A surface that mixes aliphatic side chains with glutamates and glutamines asks two things of a binder: to cover hydrocarbon, and to leave polar groups with either water or a partner. The ribbon-helix-helix domain-containing protein from Hyphomicrobiales posed this problem along a helical face that ran into a glycine-rich tail. All the complexes described here were modelled, and the binding outcomes were predicted from those models rather than measured.

The target sequence was: MTGAPEGLRKRSVMIAGHRTSVSLEGPFWEALQQLAAARGLSVQALIGRIDAGRAEQNLSSAIRVFVLREVQAAQTAEPLSRVGEGQG

The starting binder, a nanobody numbered sequentially along its chain, was: QVQLVETGGGLVQPGGSLRLSCTASGFTFLLYAMHWVRQAPGKGLEWLSGIRAFSNKTFYADSVKGRFTISRDNAKNTLYLQMNSLQPDDTAVYFCAKLKKLFGPGREYYWGQGTQVTVSS

Computed backbone of the complex, before any changes:
């Protein structure tokens, strides 16, 4: 995790009616929130889906791996032969 | 507030080299793919190169492949473009760019004011 200065933080989430804790660095949490929003899900719902699909991985680790793969997949659609016209 | 500041442009002779820098702030740099684009006088924007987040995977337009090298330093929030074998057709304002959202269909970009590169005898 190069260039991730924000430390690990515990975050309480509700999964399937049970409160649990995940420990994630700020960039991973930020990406998870944006991914949930893009999919029309709450963060808790997305975590619940990740939890249901993990085998023997620790939940926080499963979330980090999921986020990494999703960020990389979102950036392979095309080499961006055209750039949007807006300025931010 | 997202800010992208390009530097390193200038006047150079054909065959010369320049290294552009783009300093980023106001967002988590390491999460985003970054791109270089340029706009030649009287022309539209041309995409030149991109670099993925979390990896060193790089992409280049055919017009610059082999001559330009994109790189990033996530610890310094800085994107680079090494430009070699510059030709008069490379004269343009160069911008770095970042897609506004990590996910979803949006195509809105942030970019800076650009840096002028002029290749002339």

At the outset, binder residues L31, F54, L102 and F103 lay against the target's helices, while framework residues V37, W47 and W111 met its tail. Each trial made one or more replacements in the template, meaning the best design up to that point.

After F54I, the first trial, the binder was predicted to bind about as before, and the template was kept. In CDR2, F54 had rested on target L68 and V71. Isoleucine touched both and added Q72, although binder V37 and W47 lost target V83, and binder R52 lost target T76. This aliphatic patch apparently did not require an aromatic partner.

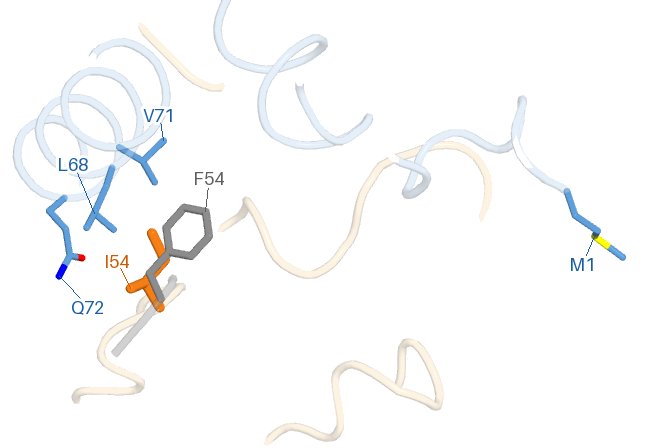
F54I beside target L68, V71 and Q72, with the old side chain in gray, the new one in orange and target residues in blue. Only one of the repeated predictions is pictured each time, with dashes for its possible hydrogen bonds; the discussion ignores those that don't recur across predictions.

Introducing T28F into CDR1 decreased the predicted affinity. Threonine had lain against target P27 and hydrogen-bonded to E30. A phenyl ring is bulkier and offers a carboxylate no hydroxyl, which may explain the loss, but the variant could not be placed reliably on the target.

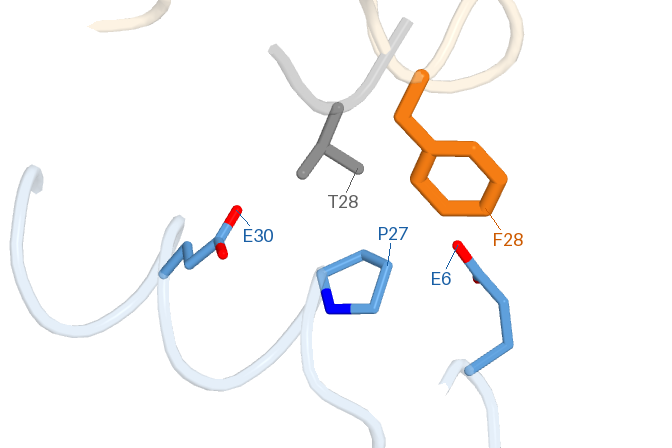
T28F near target P27 and E30.

According to the prediction, L30H/F54M/F103V made the binder worse at holding the target. Binder L30 had made no lasting contact, whereas F54 had covered target L68 and V71, and F103 in CDR3 had spanned Q34, L35, E70, V71 and A74. Valine would probably cover less of that surface, but no dependable complex emerged, and the effects could not be separated.

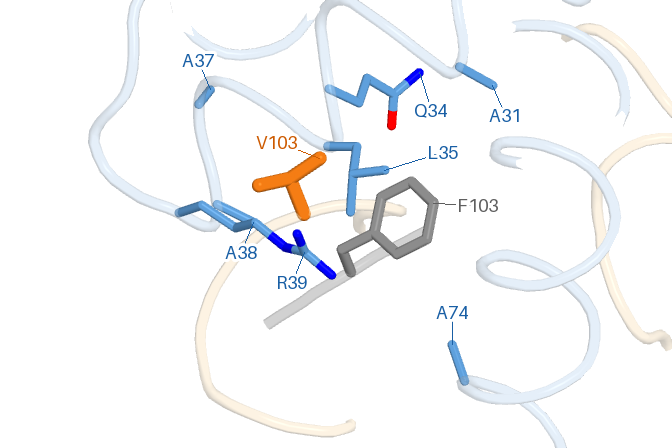
F103V, overlaid on the template's pose, near target Q34, L35 and A74.

With F54W/S55H/L102D, computed binding deteriorated relative to the template. The replacements enlarged the ring facing target L68 and V71, altered a serine that had only grazed Q72, and put a charge where binder L102 had met target A31 and Q34. Crowding and the cost of burying a carboxylate were both plausible causes, though the binding geometry remained uncertain.

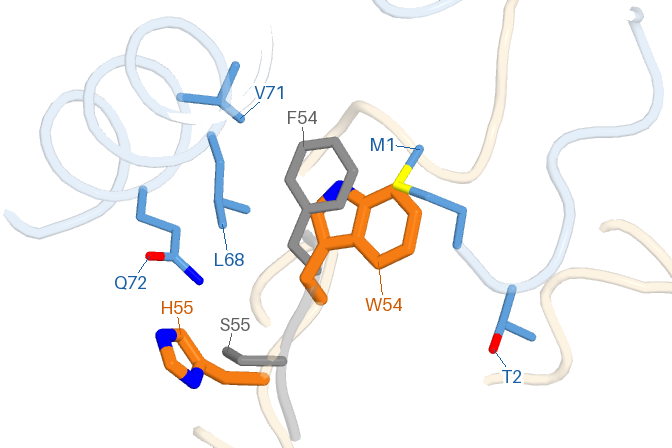
F54W and S55H, overlaid on the template's pose, near target L68, V71 and Q72.

After L102R alone, the binder was expected to bind more loosely. Leucine had given target A31 and Q34 a compact nonpolar neighbour. Arginine is longer and costly to remove from water, so it may have suited that spot poorly; the model did not settle where it would lie.

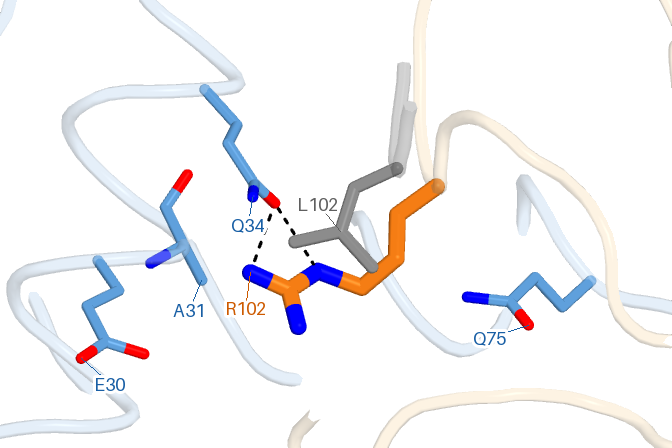
L102R near target E30, A31 and Q34.

Introducing L102G also lowered the predicted affinity and left the complex ill defined. Glycine brought neither charge nor bulk, but it removed the side chain that had touched target A31 and Q34 and could have loosened CDR3. Leucine therefore seemed to contribute something of its own.

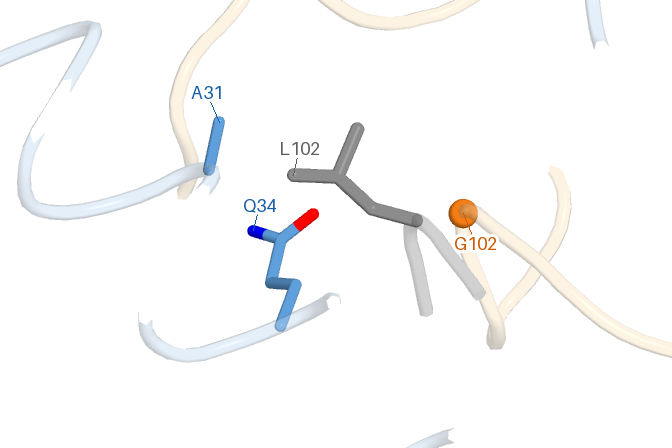
L102G beside target A31 and Q34.

By the prediction, F54T/F103N/Y110T weakened the binder's hold, and no trustworthy arrangement was found. Binder Y110 had merely brushed target G88, but both phenylalanines had lain on the helices around V71. Exchanging those rings for small polar groups probably sacrificed nonpolar burial, although no single replacement could be blamed.

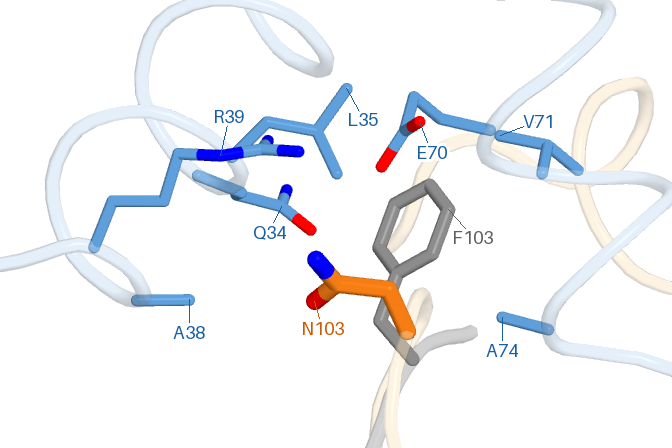
F103N among target Q34, L35, E70, V71 and A74.

With L102N, modelled binding fell below that of the template, again without a reliable geometry. Asparagine approaches leucine in size and branching but ends in an amide. Taken with arginine and glycine, it suggested that the surface at target A31 and Q34 preferred hydrocarbon as well as a suitable shape.

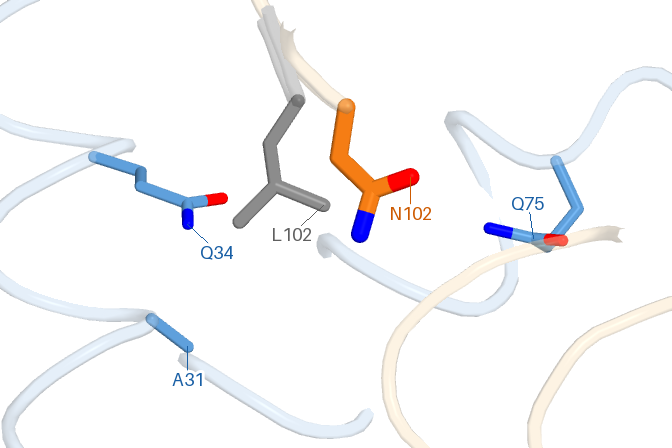
L102N near target A31, Q34 and Q75.

After L31W, the binder was predicted to bind more tightly, and this variant became the template. In CDR1, leucine had contacted target P27, E30 and A31. Tryptophan kept P27 and A31, reached F28, V67 and V71, and hydrogen-bonded to the backbone of P27, while its own backbone stayed bonded to Q75. The indole probably helped by bridging the helices with a broad nonpolar face that also carried an NH donor. The binder shifted as well: its F59 gained target A77, its W47 left V83, and its R52 left T76.

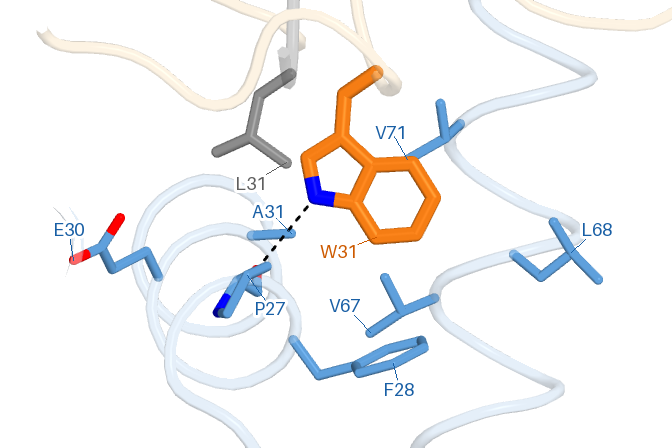
L31W among target P27, F28, A31, V67 and V71.

Introducing I51Y into CDR2 left the predicted affinity essentially unchanged, and it was not adopted. Either side chain only skimmed target A77, so the larger ring apparently found little to bury. Elsewhere, binder L102 gained contact with target Q34, while binder W31 and A53 lost their backbone hydrogen bonds to Q75.

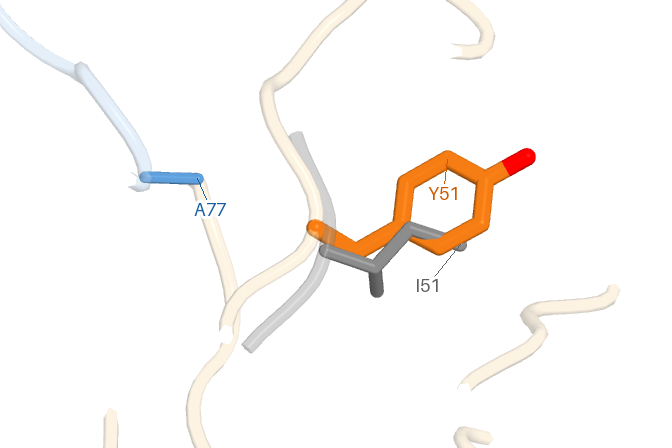
I51Y beside target A77.

According to the prediction, A33L/L99R/Y109R made the binder far better at holding the target, and all three replacements entered the template. In CDR1, A33 had scarcely reached target Q75 and T76, whereas leucine lay against Q75, E78 and L80. In CDR3, L99 had lacked a stable contact, but R99 met target E78. Position 109 traded tyrosine's contact with target L80 for a hydrogen bond to the backbone of P79.

Nearby, binder H35 gained a hydrogen bond to target E78, and binder W47 bonded to the backbone of L80 and touched S81, although binder F59 lost A77. Fuller packing and positive charge near a glutamate offered a reasonable explanation, but the gain belonged to the set as a whole.

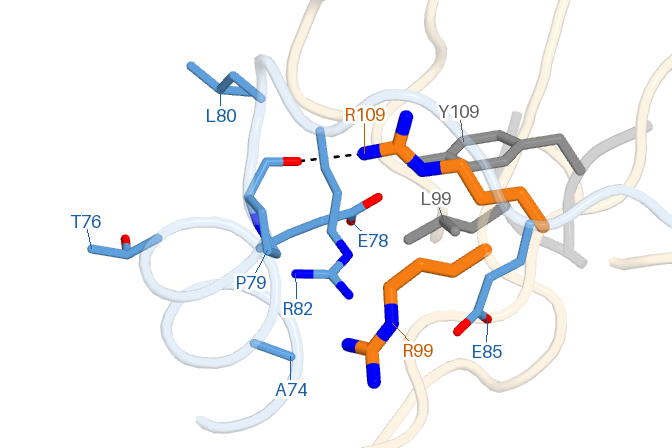
Y109R and L99R near target E78, P79 and L80.

With A53H, computed binding deteriorated sharply against the new template. The backbone of this CDR2 alanine had hydrogen-bonded to target Q75; histidine lost that bond and leaned on V71. Binder W31 lost target V67, and binder L33 moved from E78 and L80 to T76 and A77, gaining a backbone bond to Q75. The larger side chain seemed to have displaced its neighbours from better positions.

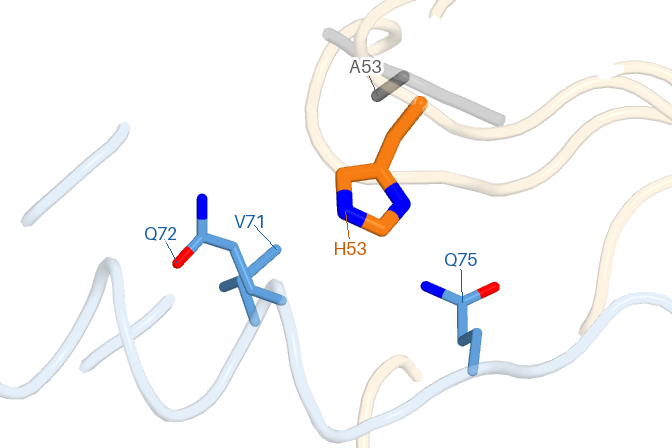
A53H beside target V71, Q72 and Q75.

After W31S/R52F/F103L, the binder was expected to bind far more loosely, and its placement became uncertain. The trial removed the indole that had bridged the target's helices, the arginine that had touched target T76, and the ring that had lain on L35, V71 and their neighbours. Shrinking both aromatics was a likely cause, though no replacement was isolated.

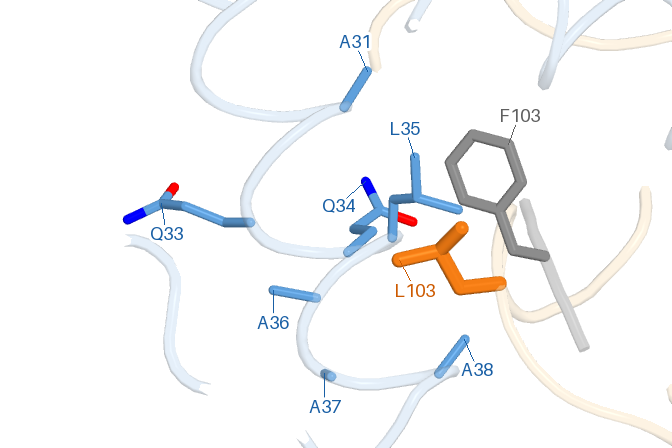
F103L, overlaid on the template's pose, near target A31, Q34 and L35.

Introducing F103I alone decreased the modelled affinity. Isoleucine kept target L35 and A74 and added A38, but gave up A31, Q34, E70 and V71. Binder L102 picked up Q34 and V71, evidently without making up the difference. A flat ring appeared to span the two helices better than a short, branched chain.

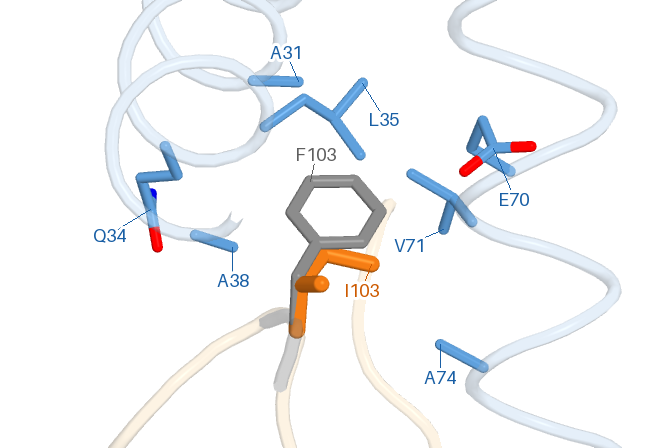
F103I among target Q34, L35, A38, V71 and A74.

In the prediction, G26H left the binder no better or worse at holding the target, so the template kept its glycine. Neither residue made a persistent contact from this CDR1 position, which was consistent with a site outside the interface.

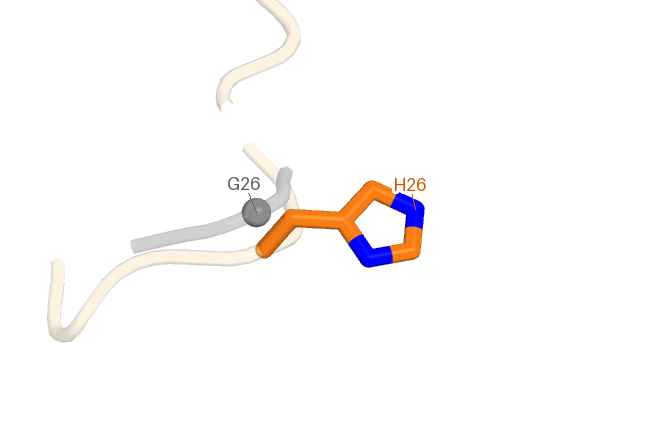
G26H, with no target residue close enough to be drawn.

With H35Y, predicted binding declined relative to the template. The CDR1 histidine had hydrogen-bonded to target E78 and rested on L80, whereas tyrosine only glanced off E78. Binder L33 also lost L80, and binder W47 lost both its bond to that residue's backbone and its contact with S81. Tyrosine can donate a hydrogen bond, but its greater length probably fitted this part of the tail poorly.

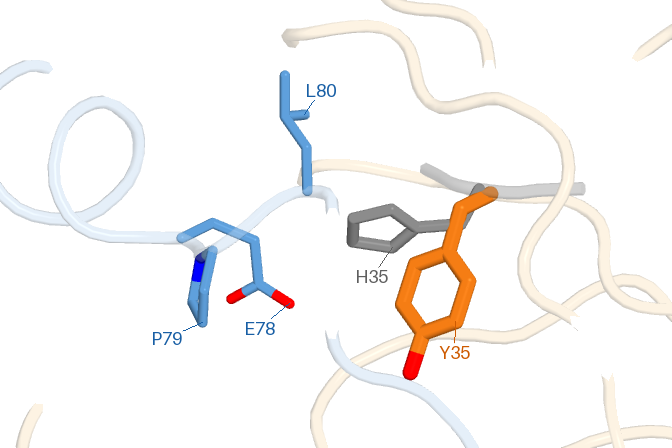
H35Y near target E78, P79 and L80.

After L102T, the binder was predicted to bind much more loosely, and no credible complex was obtained. In this template, leucine had contacted target A31. A shorter, more polar side chain may have covered it poorly, but so modest a contact did not by itself explain the size of the loss.

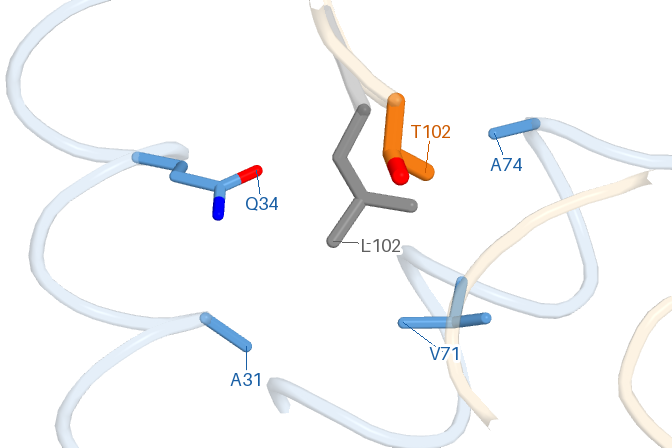
L102T near target A31, Q34 and V71.

Introducing G26R/F27S/L102V reduced the computed affinity. Valine exchanged leucine's contact with target A31 for packing and a backbone hydrogen bond at Q34. Binder positions 26 and 27 had no regular target contact before or after, yet neighbouring T28 lost P27 and its bond to E30, while binder L30 took up P27. Either a reshaped CDR1 or the shorter side chain at 102 could have been responsible.

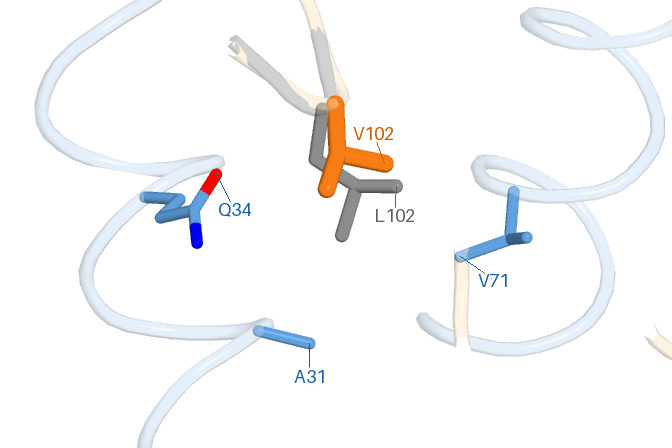
L102V near target A31, Q34 and V71.

According to the prediction, R107W made the binder better at holding the target, and it was carried forward. The CDR3 arginine had touched target E85 but lay close to the like charge of target R82. Tryptophan instead settled against A77, E78 and P79. Binder L102 gained target Q34, and binder H35 lost L80. Relief of repulsion and the packing of an indole against proline may both have contributed.

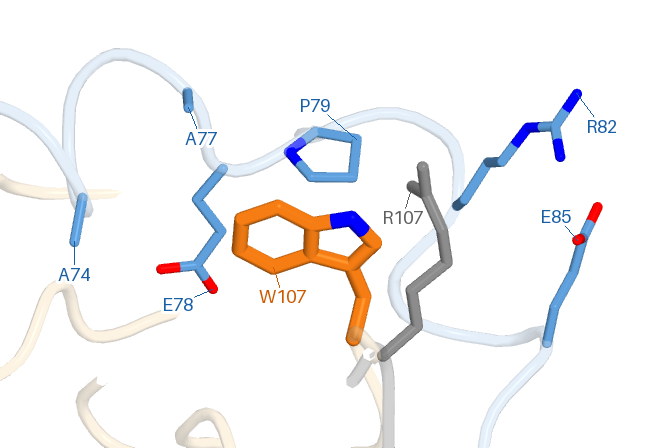
R107W near target A77, E78, P79, R82 and E85.

The best design overall carried L31W/A33L/L99R/R107W/Y109R. It was predicted to bind far better than the starting nanobody, and its interface was modelled with confidence.

Its sequence was: QVQLVETGGGLVQPGGSLRLSCTASGFTFLWYLMHWVRQAPGKGLEWLSGIRAFSNKTFYADSVKGRFTISRDNAKNTLYLQMNSLQPDDTAVYFCAKRKKLFGPGWERYWGQGTQVTVSS

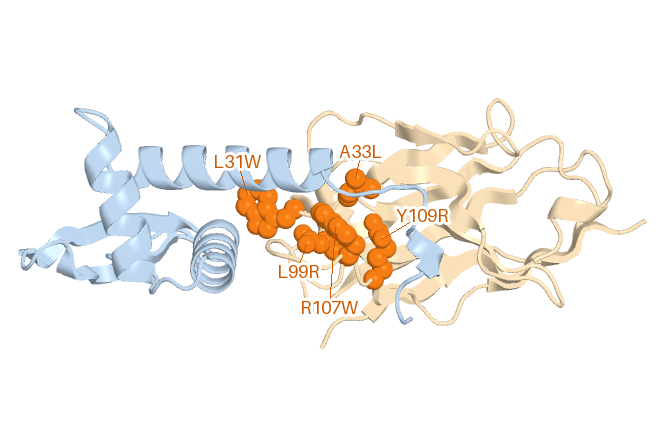
The whole final complex, with the target in pale blue, the binder in pale orange and the side chains that differ from the start as orange spheres.

On this target's helices, the predictions favored broad nonpolar side chains: tryptophan at binder position 31, able also to bond to the backbone of target P27, phenylalanine at 103, and leucine beside it at 102. Binder position 54 accepted either phenylalanine or isoleucine against target L68 and V71. Small residues were preferred at binder positions 28, where threonine bonded to target E30, and 53, where alanine's backbone bonded to target Q75.

Along the tail, the predictions favored donors and positive charge around target E78. In the final model, binder H35 supplied a hydrogen bond, R109 a salt bridge and R99 a further contact, with L33 and W107 packed alongside and the framework covering target L80 and V83. The benefit of L33, R99 and R109 was established only jointly. The changes to avoid in the binder were a charged, polar or absent side chain at 102, smaller side chains at 31 and 103, bulky rings at 28 and 53, tyrosine at 35, and probably a positive charge at 107, close to target R82.